Designing a minibinder for a putative bacterial gamma-glutamylcyclotransferase

The target is a putative gamma-glutamylcyclotransferase from bacteria, possibly a single domain of the protein.

Target sequence: MTDRLFVYGSLAPGRPNAHVLAEVPGTWEAATVRGALRQQGWGAAIGYPGIVVDEGGDEVAGFVFSSDELGAHWAHLDQFEGEGYVRMLVPAKLETGAIVQAYIYALSGNDLSQNPSGGG

The binding site is made largely of loops, including the stretches around Ser10, Pro16 and Tyr48. Helices contribute His19, Gln79, Phe80 and Glu81, and strands contribute Leu37, Gly50 and Tyr105.

Starting binder sequence: LNLSKEQRREIKNALIYLYRKRFQEAVKNGASEEELERIAEEARETILPYYAEDEEPDYDFFLP

Predicted structure:
Amino acid sequence: MTDRLFVYGSLAPGRPNAHVLAEVPGTWEAATVRGALRQQGWGAAIGYPGIVVDEGGDEVAGFVFSSDELGAHWAHLDQFEGEGYVRMLVPAKLETGAIVQAYIYALSGNDLSQNPSGGG
Amino acid sequence: LNLSKEQRREIKNALIYLYRKRFQEAVKNGASEEELERIAEEARETILPYYAEDEEPDYDFFLP
Repeated sequence: MTDRLFVYGSLAPGRPNAHVLAEVPGTWEAATVRGALRQQGWGAAIGYPGIVVDEGGDEVAGFVFSSDELGAHWAHLDQFEGEGYVRMLVPAKLETGAIVQAYIYALSGNDLSQNPSGGG
Repeated sequence: LNLSKEQRREIKNALIYLYRKRFQEAVKNGASEEELERIAEEARETILPYYAEDEEPDYDFFLP
């Protein structure tokens, strides 16, 4: 079963935590997810940096990682990211314009803490 | 100390993980903005020596 993970920061290739996914065979595609990105310069010092998913928001650039082996690694990834993030399914738009469902680690702030929806 | 490129990367990865957990625990425990800034600054200072000379440092340790 092929699962997808959208990354938008340190897990991406060449970024500080890319090694976390390095053991997992898969493919990378540039993509966007809609939401609001809270980064260091305007909110990171108060709490966790991350995306607040919002289908009406701006496009947040990142990458979709696709793998048949992600299922064996979700527990490790959830532990690595920690309690400040929730893993949830979101629509991601690939450079081709295609819409795919991908998991994302998003801020679990006010009422964003939810179980993944759909086929994951 | 004459660490190999791989050994430096392994130490860097471990330090990043440690500082991520310290930062997350501090947030969970209600740390002030000043305390969180100190943890992030300490992380940058501690991890900087483990970047290779031909590697541009990247301190965005926390964003997924």

This 64-residue binder has two helices and a C-terminal tail, and meets the target mainly through its first helix and the tail. All structures and outcomes here are computed, and none comes from an experiment. Each step alters the running best, initially the starting binder, and is compared with it. Substitutions are always in the binder.

Step 1. Q: What happens when glutamate 37 is changed to glutamine?
A: Predicted binding is essentially unchanged, and the running best stays. Neither side chain makes steady contact with the target from this spot in the second helix, which may be why removing the charge matters so little.

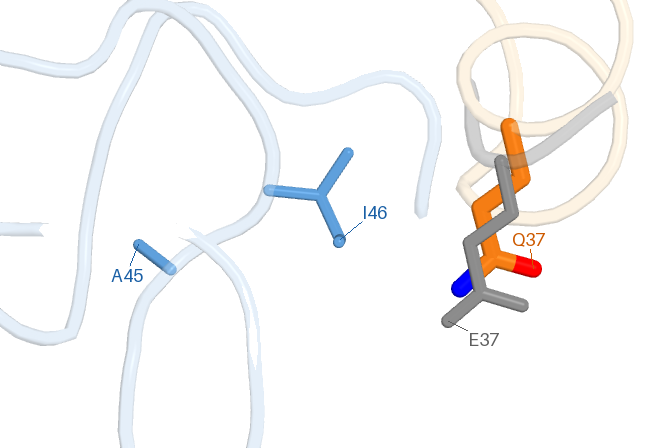
Glutamate 37 to glutamine near target Ala45 and Ile46, with the old side chain gray, the new one orange and target residues blue. Throughout, dashed lines are the polar contacts of just the one model drawn; the text follows the consensus of the predictions, so the two can differ.

Step 2. Q: What follows from tyrosine 17 to glutamine with phenylalanine 23 to leucine?
A: Predicted binding is much weaker, and both are dropped. In the first helix, Tyr17 rests against target Phe80, while Phe23 only grazes target Gly47. The variant cannot be placed reliably, so its contacts are unknown. Losing the aromatic partner for Phe80 is a plausible cause, but the two substitutions are not separated.

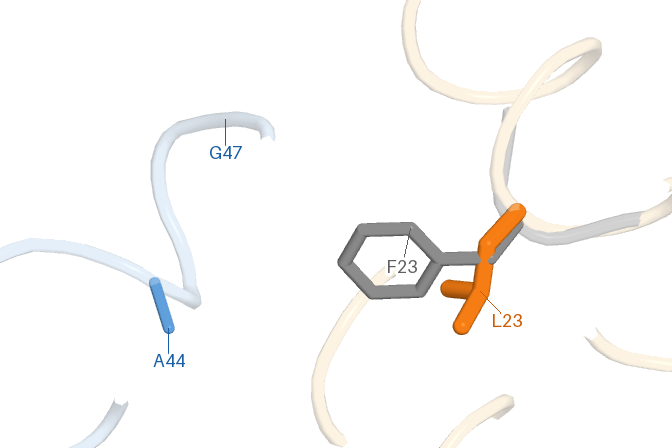
Phenylalanine 23 to leucine, overlaid on the earlier pose, with target Ala44 and Gly47.

Step 3. Q: How does phenylalanine 61 to valine affect the complex?
A: It is predicted to destabilize the complex and is not kept. In the tail, Phe61 lies against target Pro16 and its backbone hydrogen-bonds to target Asn17. The valine variant has no dependable pose. Aromatic rings stack well on proline, and valine probably cannot replace that flat surface.

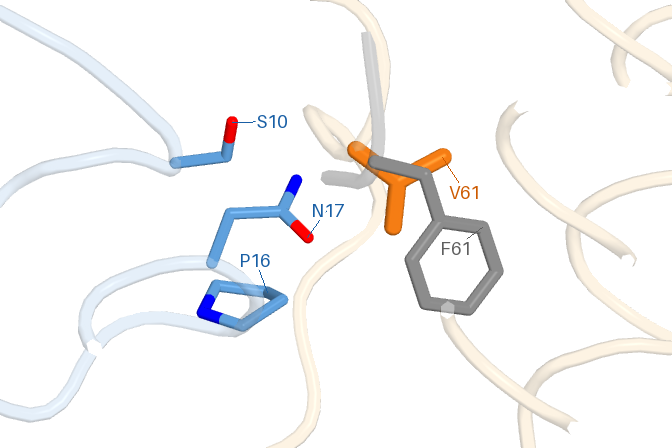
Phenylalanine 61 to valine, with target Ser10, Pro16 and Asn17.

Step 4. Q: What comes of asparagine 13 to methionine, tyrosine 17 to lysine and lysine 21 to methionine?
A: The modelled interaction gets weaker, so the running best stands. Along the first helix, Asn13 hydrogen-bonds to target His19, Tyr17 touches target Phe80, and Lys21 hydrogen-bonds to the backbone of target Gln79 and Phe80. The new pose is uncertain. Methionine cannot make comparable hydrogen bonds and lysine has no ring, so any of the three could contribute.

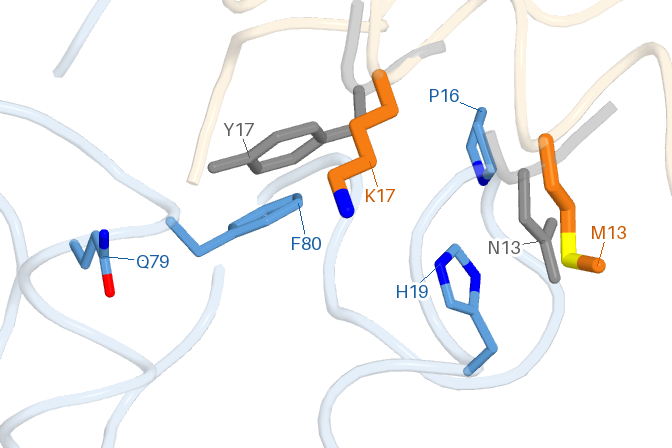
Asparagine 13 to methionine and tyrosine 17 to lysine, with target Pro16, His19, Gln79 and Phe80.

Step 5. Q: How does the binder fare with asparagine 2 to proline, asparagine 13 to tyrosine and alanine 52 to aspartate?
A: Predicted binding is stronger, and all three enter the running best. Tyr13 gives up the hydrogen bond to target His19 but still leans on it, and binder Phe62 gains contact with target Gln40. Loop positions 2 and 52 have no steady target contact before or after. A broad ring may suit the histidine, though no substitution can be credited alone.

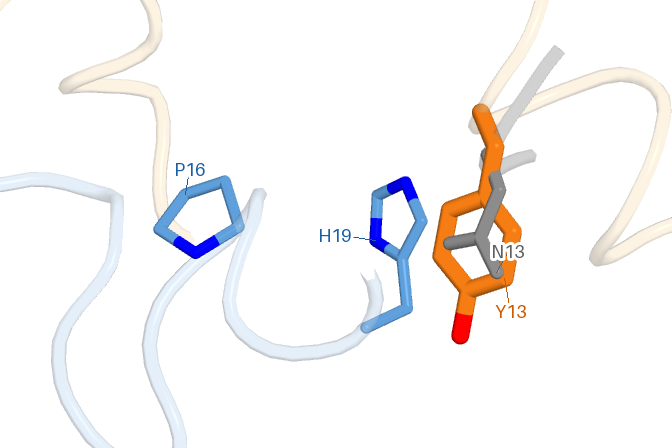
Asparagine 13 to tyrosine, with target Pro16 and His19.

Step 6. Q: What does leucine 63 to isoleucine do?
A: It is predicted to stabilize the complex and is carried forward. Like leucine, Ile63 nestles among target Tyr8, Gly9, Leu37 and Pro49, with its backbone hydrogen-bonded to target Ser10. It also reaches target Gly50, a contact present at the start but absent just before this step. Binder Pro64 gains a backbone hydrogen bond to Ser10 as well. Branching closer to the backbone may seat the tail more snugly in this largely nonpolar pocket.

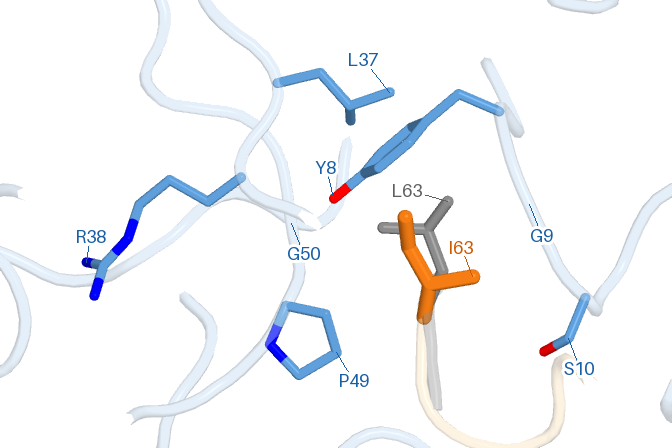
Leucine 63 to isoleucine, with target Tyr8, Gly9, Ser10, Leu37, Pro49 and Gly50.

Step 7. Q: What results from tyrosine 13 to histidine, isoleucine 16 to valine and glutamate 33 to asparagine?
A: The modelled interaction gets far weaker, and the set is discarded. His13 still touches target His19. Ile16 brushes target Pro16 and Asn17, whereas Val16 brushes only Asn17. In the second helix, Asn33 keeps the contact with target Ile46 and adds Ala45. Binder Arg20 and Phe62 even gain hydrogen bonds, so the contacts do not explain the loss.

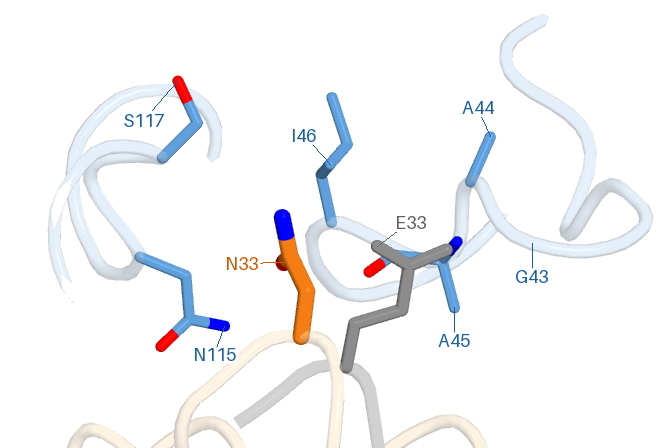
Glutamate 33 to asparagine, with target residues including Ala45 and Ile46.

Step 8. Q: What is the effect of phenylalanine 61 to glutamate?
A: Predicted binding is much weaker, and Phe61 stays. No trustworthy pose emerges for the variant. A flexible, charged side chain is probably a poor replacement for a ring lying on the nonpolar face of target Pro16.

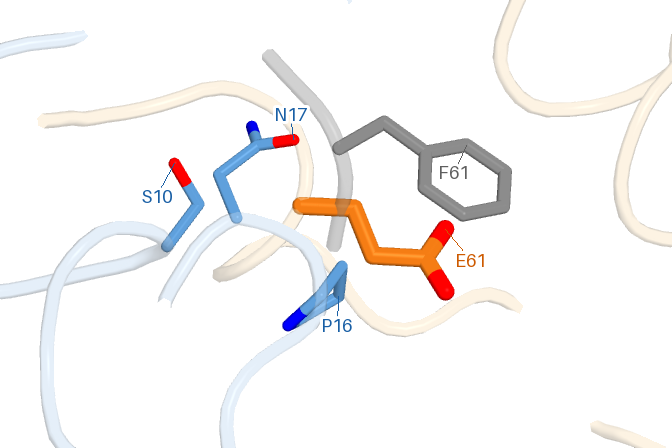
Phenylalanine 61 to glutamate, with target Ser10, Pro16 and Asn17.

Step 9. Q: How does the complex respond to alanine 40 to lysine?
A: The substitution is predicted to destabilize it greatly and is dropped. Neither residue steadily touches the target from this position in the second helix. Yet three contacts vanish elsewhere: binder Leu36 with target Ile46, binder Phe62 with target Pro49, and binder Ile63 with target Leu37. The long, charged lysine may disturb the binder's own packing and so shift the interface.

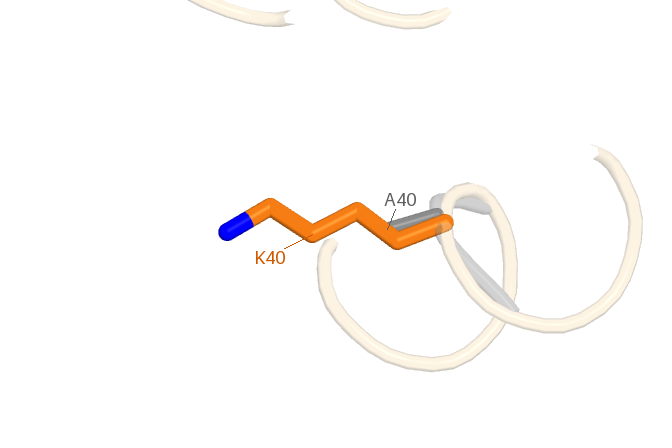
Alanine 40 to lysine, with the old binder overlaid on the new pose and no target residue near enough to draw.

Step 10. Q: What happens with lysine 21 to arginine and proline 64 to glutamate?
A: The modelled interaction gets much weaker, and neither is kept. Lys21 hydrogen-bonds to the target backbone at Gln79 and Phe80. Pro64, the last residue, sits among target Tyr8, Glu81, Tyr85 and Tyr105 and shares backbone hydrogen bonds with target Gly9 and Ser10. The variant's placement is unresolved. Arginine preserves the charge, so suspicion falls more on putting an acid beside Glu81, but this is not isolated.

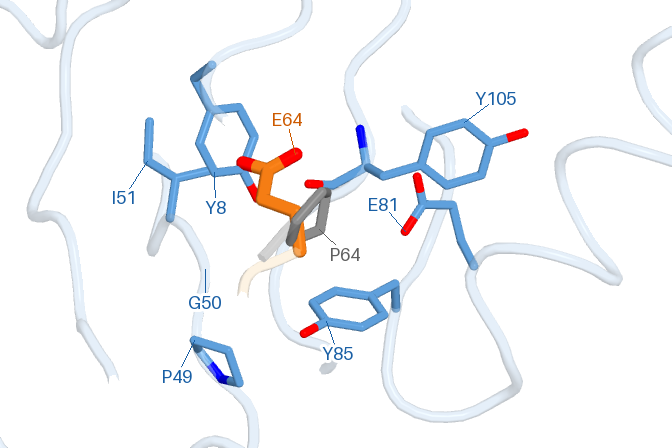
Proline 64 to glutamate, overlaid on the earlier pose, with target Tyr8, Glu81, Tyr85 and Tyr105.

Step 11. Q: What about tyrosine 17 to histidine, glutamate 33 to arginine and proline 64 to lysine?
A: Predicted binding is far weaker, leaving the running best in place. The original residues touch target Phe80, target Ile46 and the cluster of target tyrosines, respectively, and the variant has no reliable pose. Opposite charges at position 64 have now both accompanied large losses. Proline's compact, rigid ring may be what matters, though the other substitutions cloud that reading.

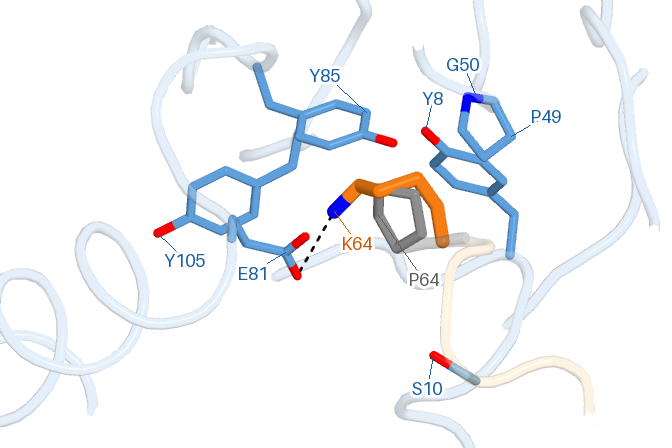
Proline 64 to lysine, with target Tyr8, Ser10, Glu81, Tyr85 and Tyr105.

Step 12. Q: What follows from tyrosine 13 to phenylalanine, phenylalanine 61 to leucine and isoleucine 63 to tyrosine?
A: Together they are predicted to destabilize the complex severely, and all are set aside. The original residues meet target His19, target Pro16 and the pocket by target Tyr8 and Pro49, respectively; the new contacts cannot be established. Position 13 loses only a hydroxyl, but position 61 loses its ring and Tyr63 may be too bulky. Their separate effects are unknown.

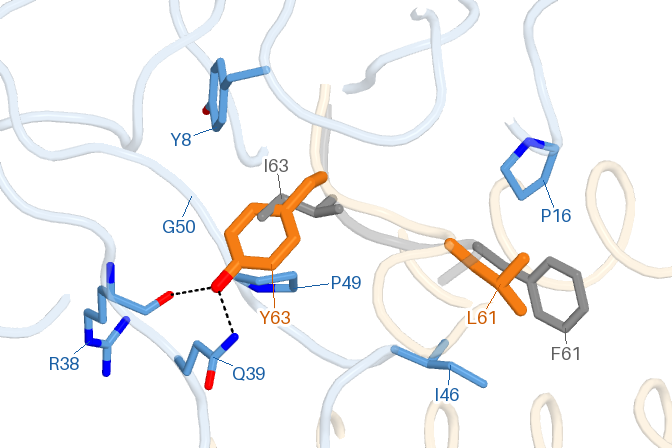
Isoleucine 63 to tyrosine and phenylalanine 61 to leucine, with target Tyr8, Pro16, Pro49 and Gly50.

Step 13. Q: How does the design fare with aspartate 58 to glycine and proline 64 to aspartate?
A: The modelled interaction gets far weaker, and the pair is discarded. In the tail, Asp58 forms a salt bridge with target Arg15 and touches target Pro16. The variant's pose is unclear. Glycine cannot form that bridge and may loosen the tail, while Asp64 would bring negative charge near target Glu81. Either could be responsible.

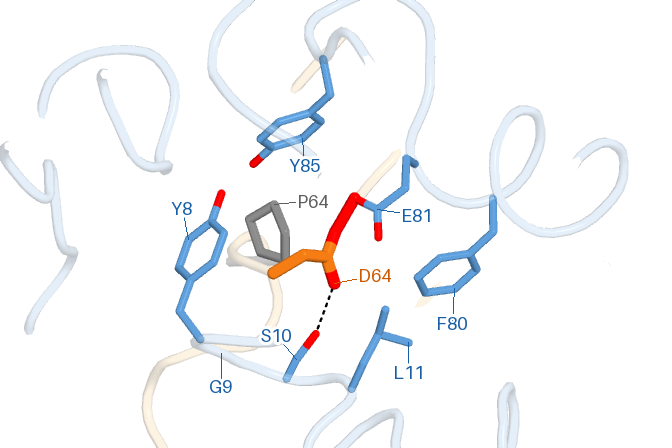
Proline 64 to aspartate, with target Tyr8, Gly9, Ser10, Glu81 and Tyr85.

Step 14. Q: What does phenylalanine 61 to isoleucine do?
A: Predicted binding is much weaker, so phenylalanine is retained. Ile61 keeps both the contact with target Pro16 and the backbone hydrogen bond to target Asn17, so the contacts alone do not account for this. Together with the valine and glutamate results, it suggests that the flat aromatic ring matters and that being hydrophobic is not enough.

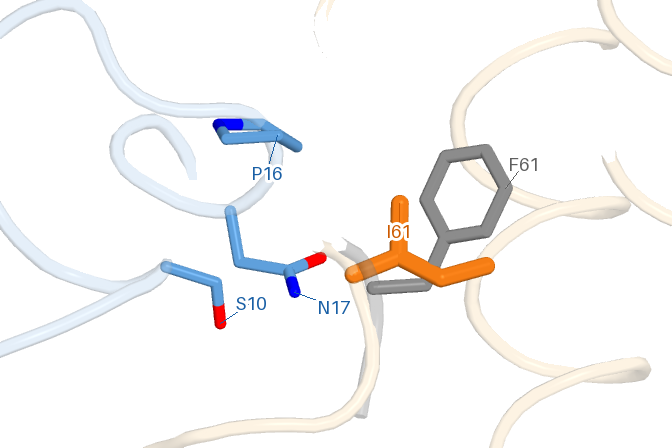
Phenylalanine 61 to isoleucine, with target Ser10, Pro16 and Asn17.

Step 15. Q: What comes of isoleucine 16 to methionine, tyrosine 17 to valine and leucine 36 to histidine?
A: The set is predicted to destabilize the complex greatly and is not adopted. Ile16 only skims target Pro16 and Asn17, Tyr17 lies against target Phe80, and Leu36 in the second helix meets target Ile46. The variant cannot be positioned with confidence. A smaller side chain facing Phe80 or a more polar one facing Ile46 could each fit less well.

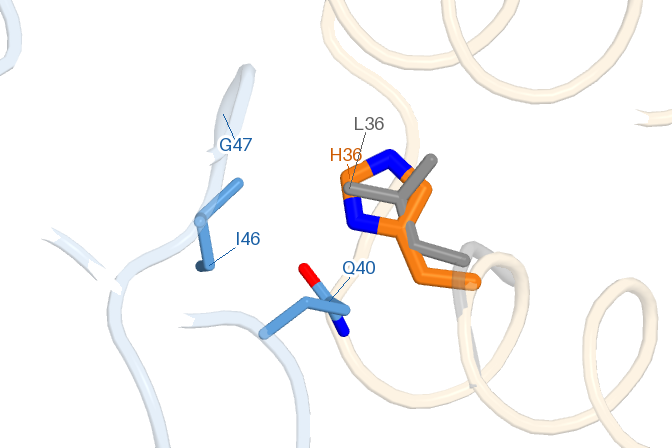
Leucine 36 to histidine, overlaid on the earlier pose, with target Gln40, Ile46 and Gly47.

Step 16. Q: What results from glutamine 24 to serine with leucine 48 to alanine?
A: The modelled interaction gets stronger, and both join the running best. In the first helix, Gln24 presses against target Tyr48, bonds to it through its own backbone, and hydrogen-bonds to the backbone of target Glu81. Ser24 keeps only the backbone bond to Tyr48 and adds a side-chain hydrogen bond to the same residue. Position 48, in the binder's second helix, has no steady target contact either way, while binder Glu33 and Leu36 lose touch with target Ile46. A small hydroxyl may suit Tyr48, but Ala48 could also help indirectly.

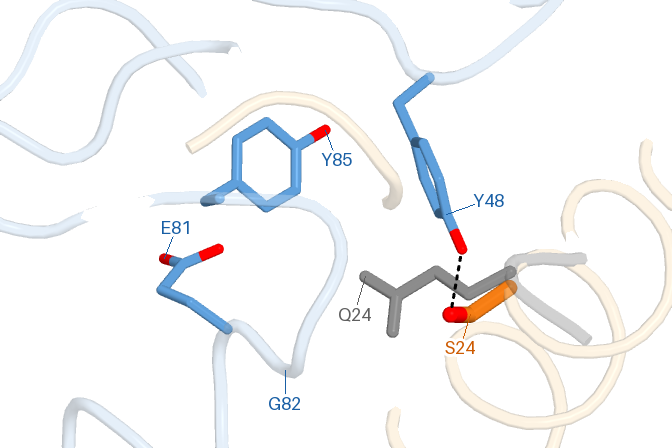
Glutamine 24 to serine, with target Tyr48, Glu81, Gly82 and Tyr85.

Step 17. Q: What is the effect of glutamate 33 to methionine, glutamate 37 to tyrosine and phenylalanine 62 to alanine?
A: Predicted binding is far weaker, and none is kept. Glu33 now touches target Ala45, and Glu37 grazes target Trp42. In the tail, Phe62 rests on target Pro49 and its backbone hydrogen-bonds to target Tyr85. No dependable pose is found for the variant. Removing the ring from Pro49 is a plausible cause, though the helix substitutions may contribute.

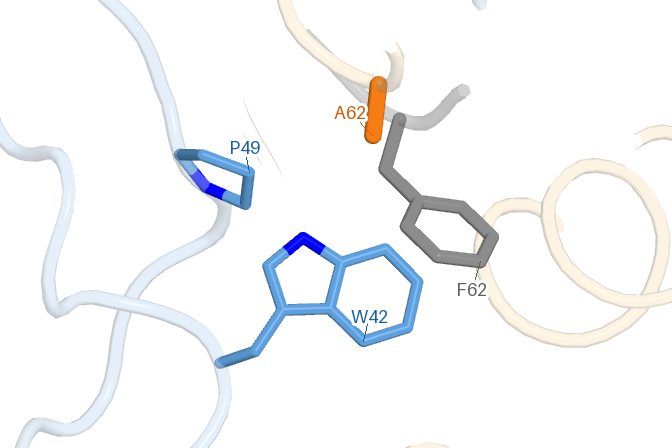
Phenylalanine 62 to alanine, with target Trp42 and Pro49.

The best design overall comes from step 16, and differs from the start by Pro2, Tyr13, Ser24, Ala48, Asp52 and Ile63. Its predicted binding is much stronger than the starting binder's, and its interface is modelled with confidence.

Final binder sequence: LPLSKEQRREIKYALIYLYRKRFSEAVKNGASEEELERIAEEARETIAPYYDEDEEPDYDFFIP

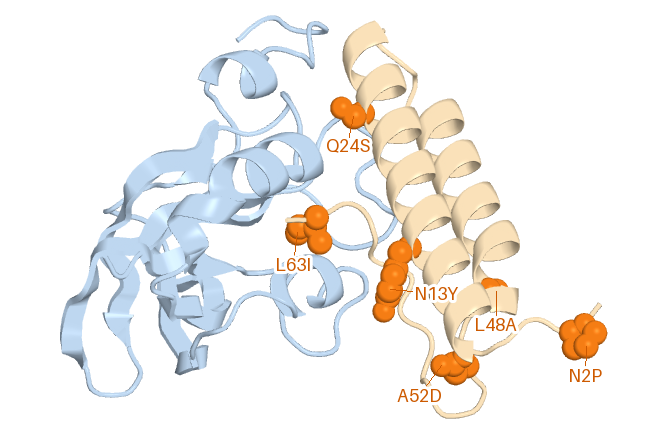
The whole final complex, with the target pale blue, the binder pale orange and side chains that differ from the start as orange spheres.

What does this target want from a binder? In the tail, the predictions most clearly favor aromatic Phe61 against target Pro16, and isoleucine over leucine at position 63, with its backbone bonded to target Ser10. They also favor keeping Phe62 on target Pro49 and Pro64 among the target tyrosines, although these were changed only in combination. The acidic Asp58 and Asp60 pair with target Arg15.

On the first helix, the favored design sets Tyr13 against target His19, Tyr17 against target Phe80, and the small, polar Ser24 beside target Tyr48, all supported only by combined substitutions. Lys21 bonds to the backbone of target Gln79, and nonpolar Phe23 and Val27 cover target Gly47 to Pro49. Basic Arg20 and Lys28 pair with target Glu81 and Glu83, though alternatives to them are untested.

The predictions argue against nonaromatic residues at binder position 61 and against lysine at position 40, even though it lies away from the target. More tentatively, they discourage charged side chains at 64, a bulky ring at 63 and replacing the tyrosine at 17.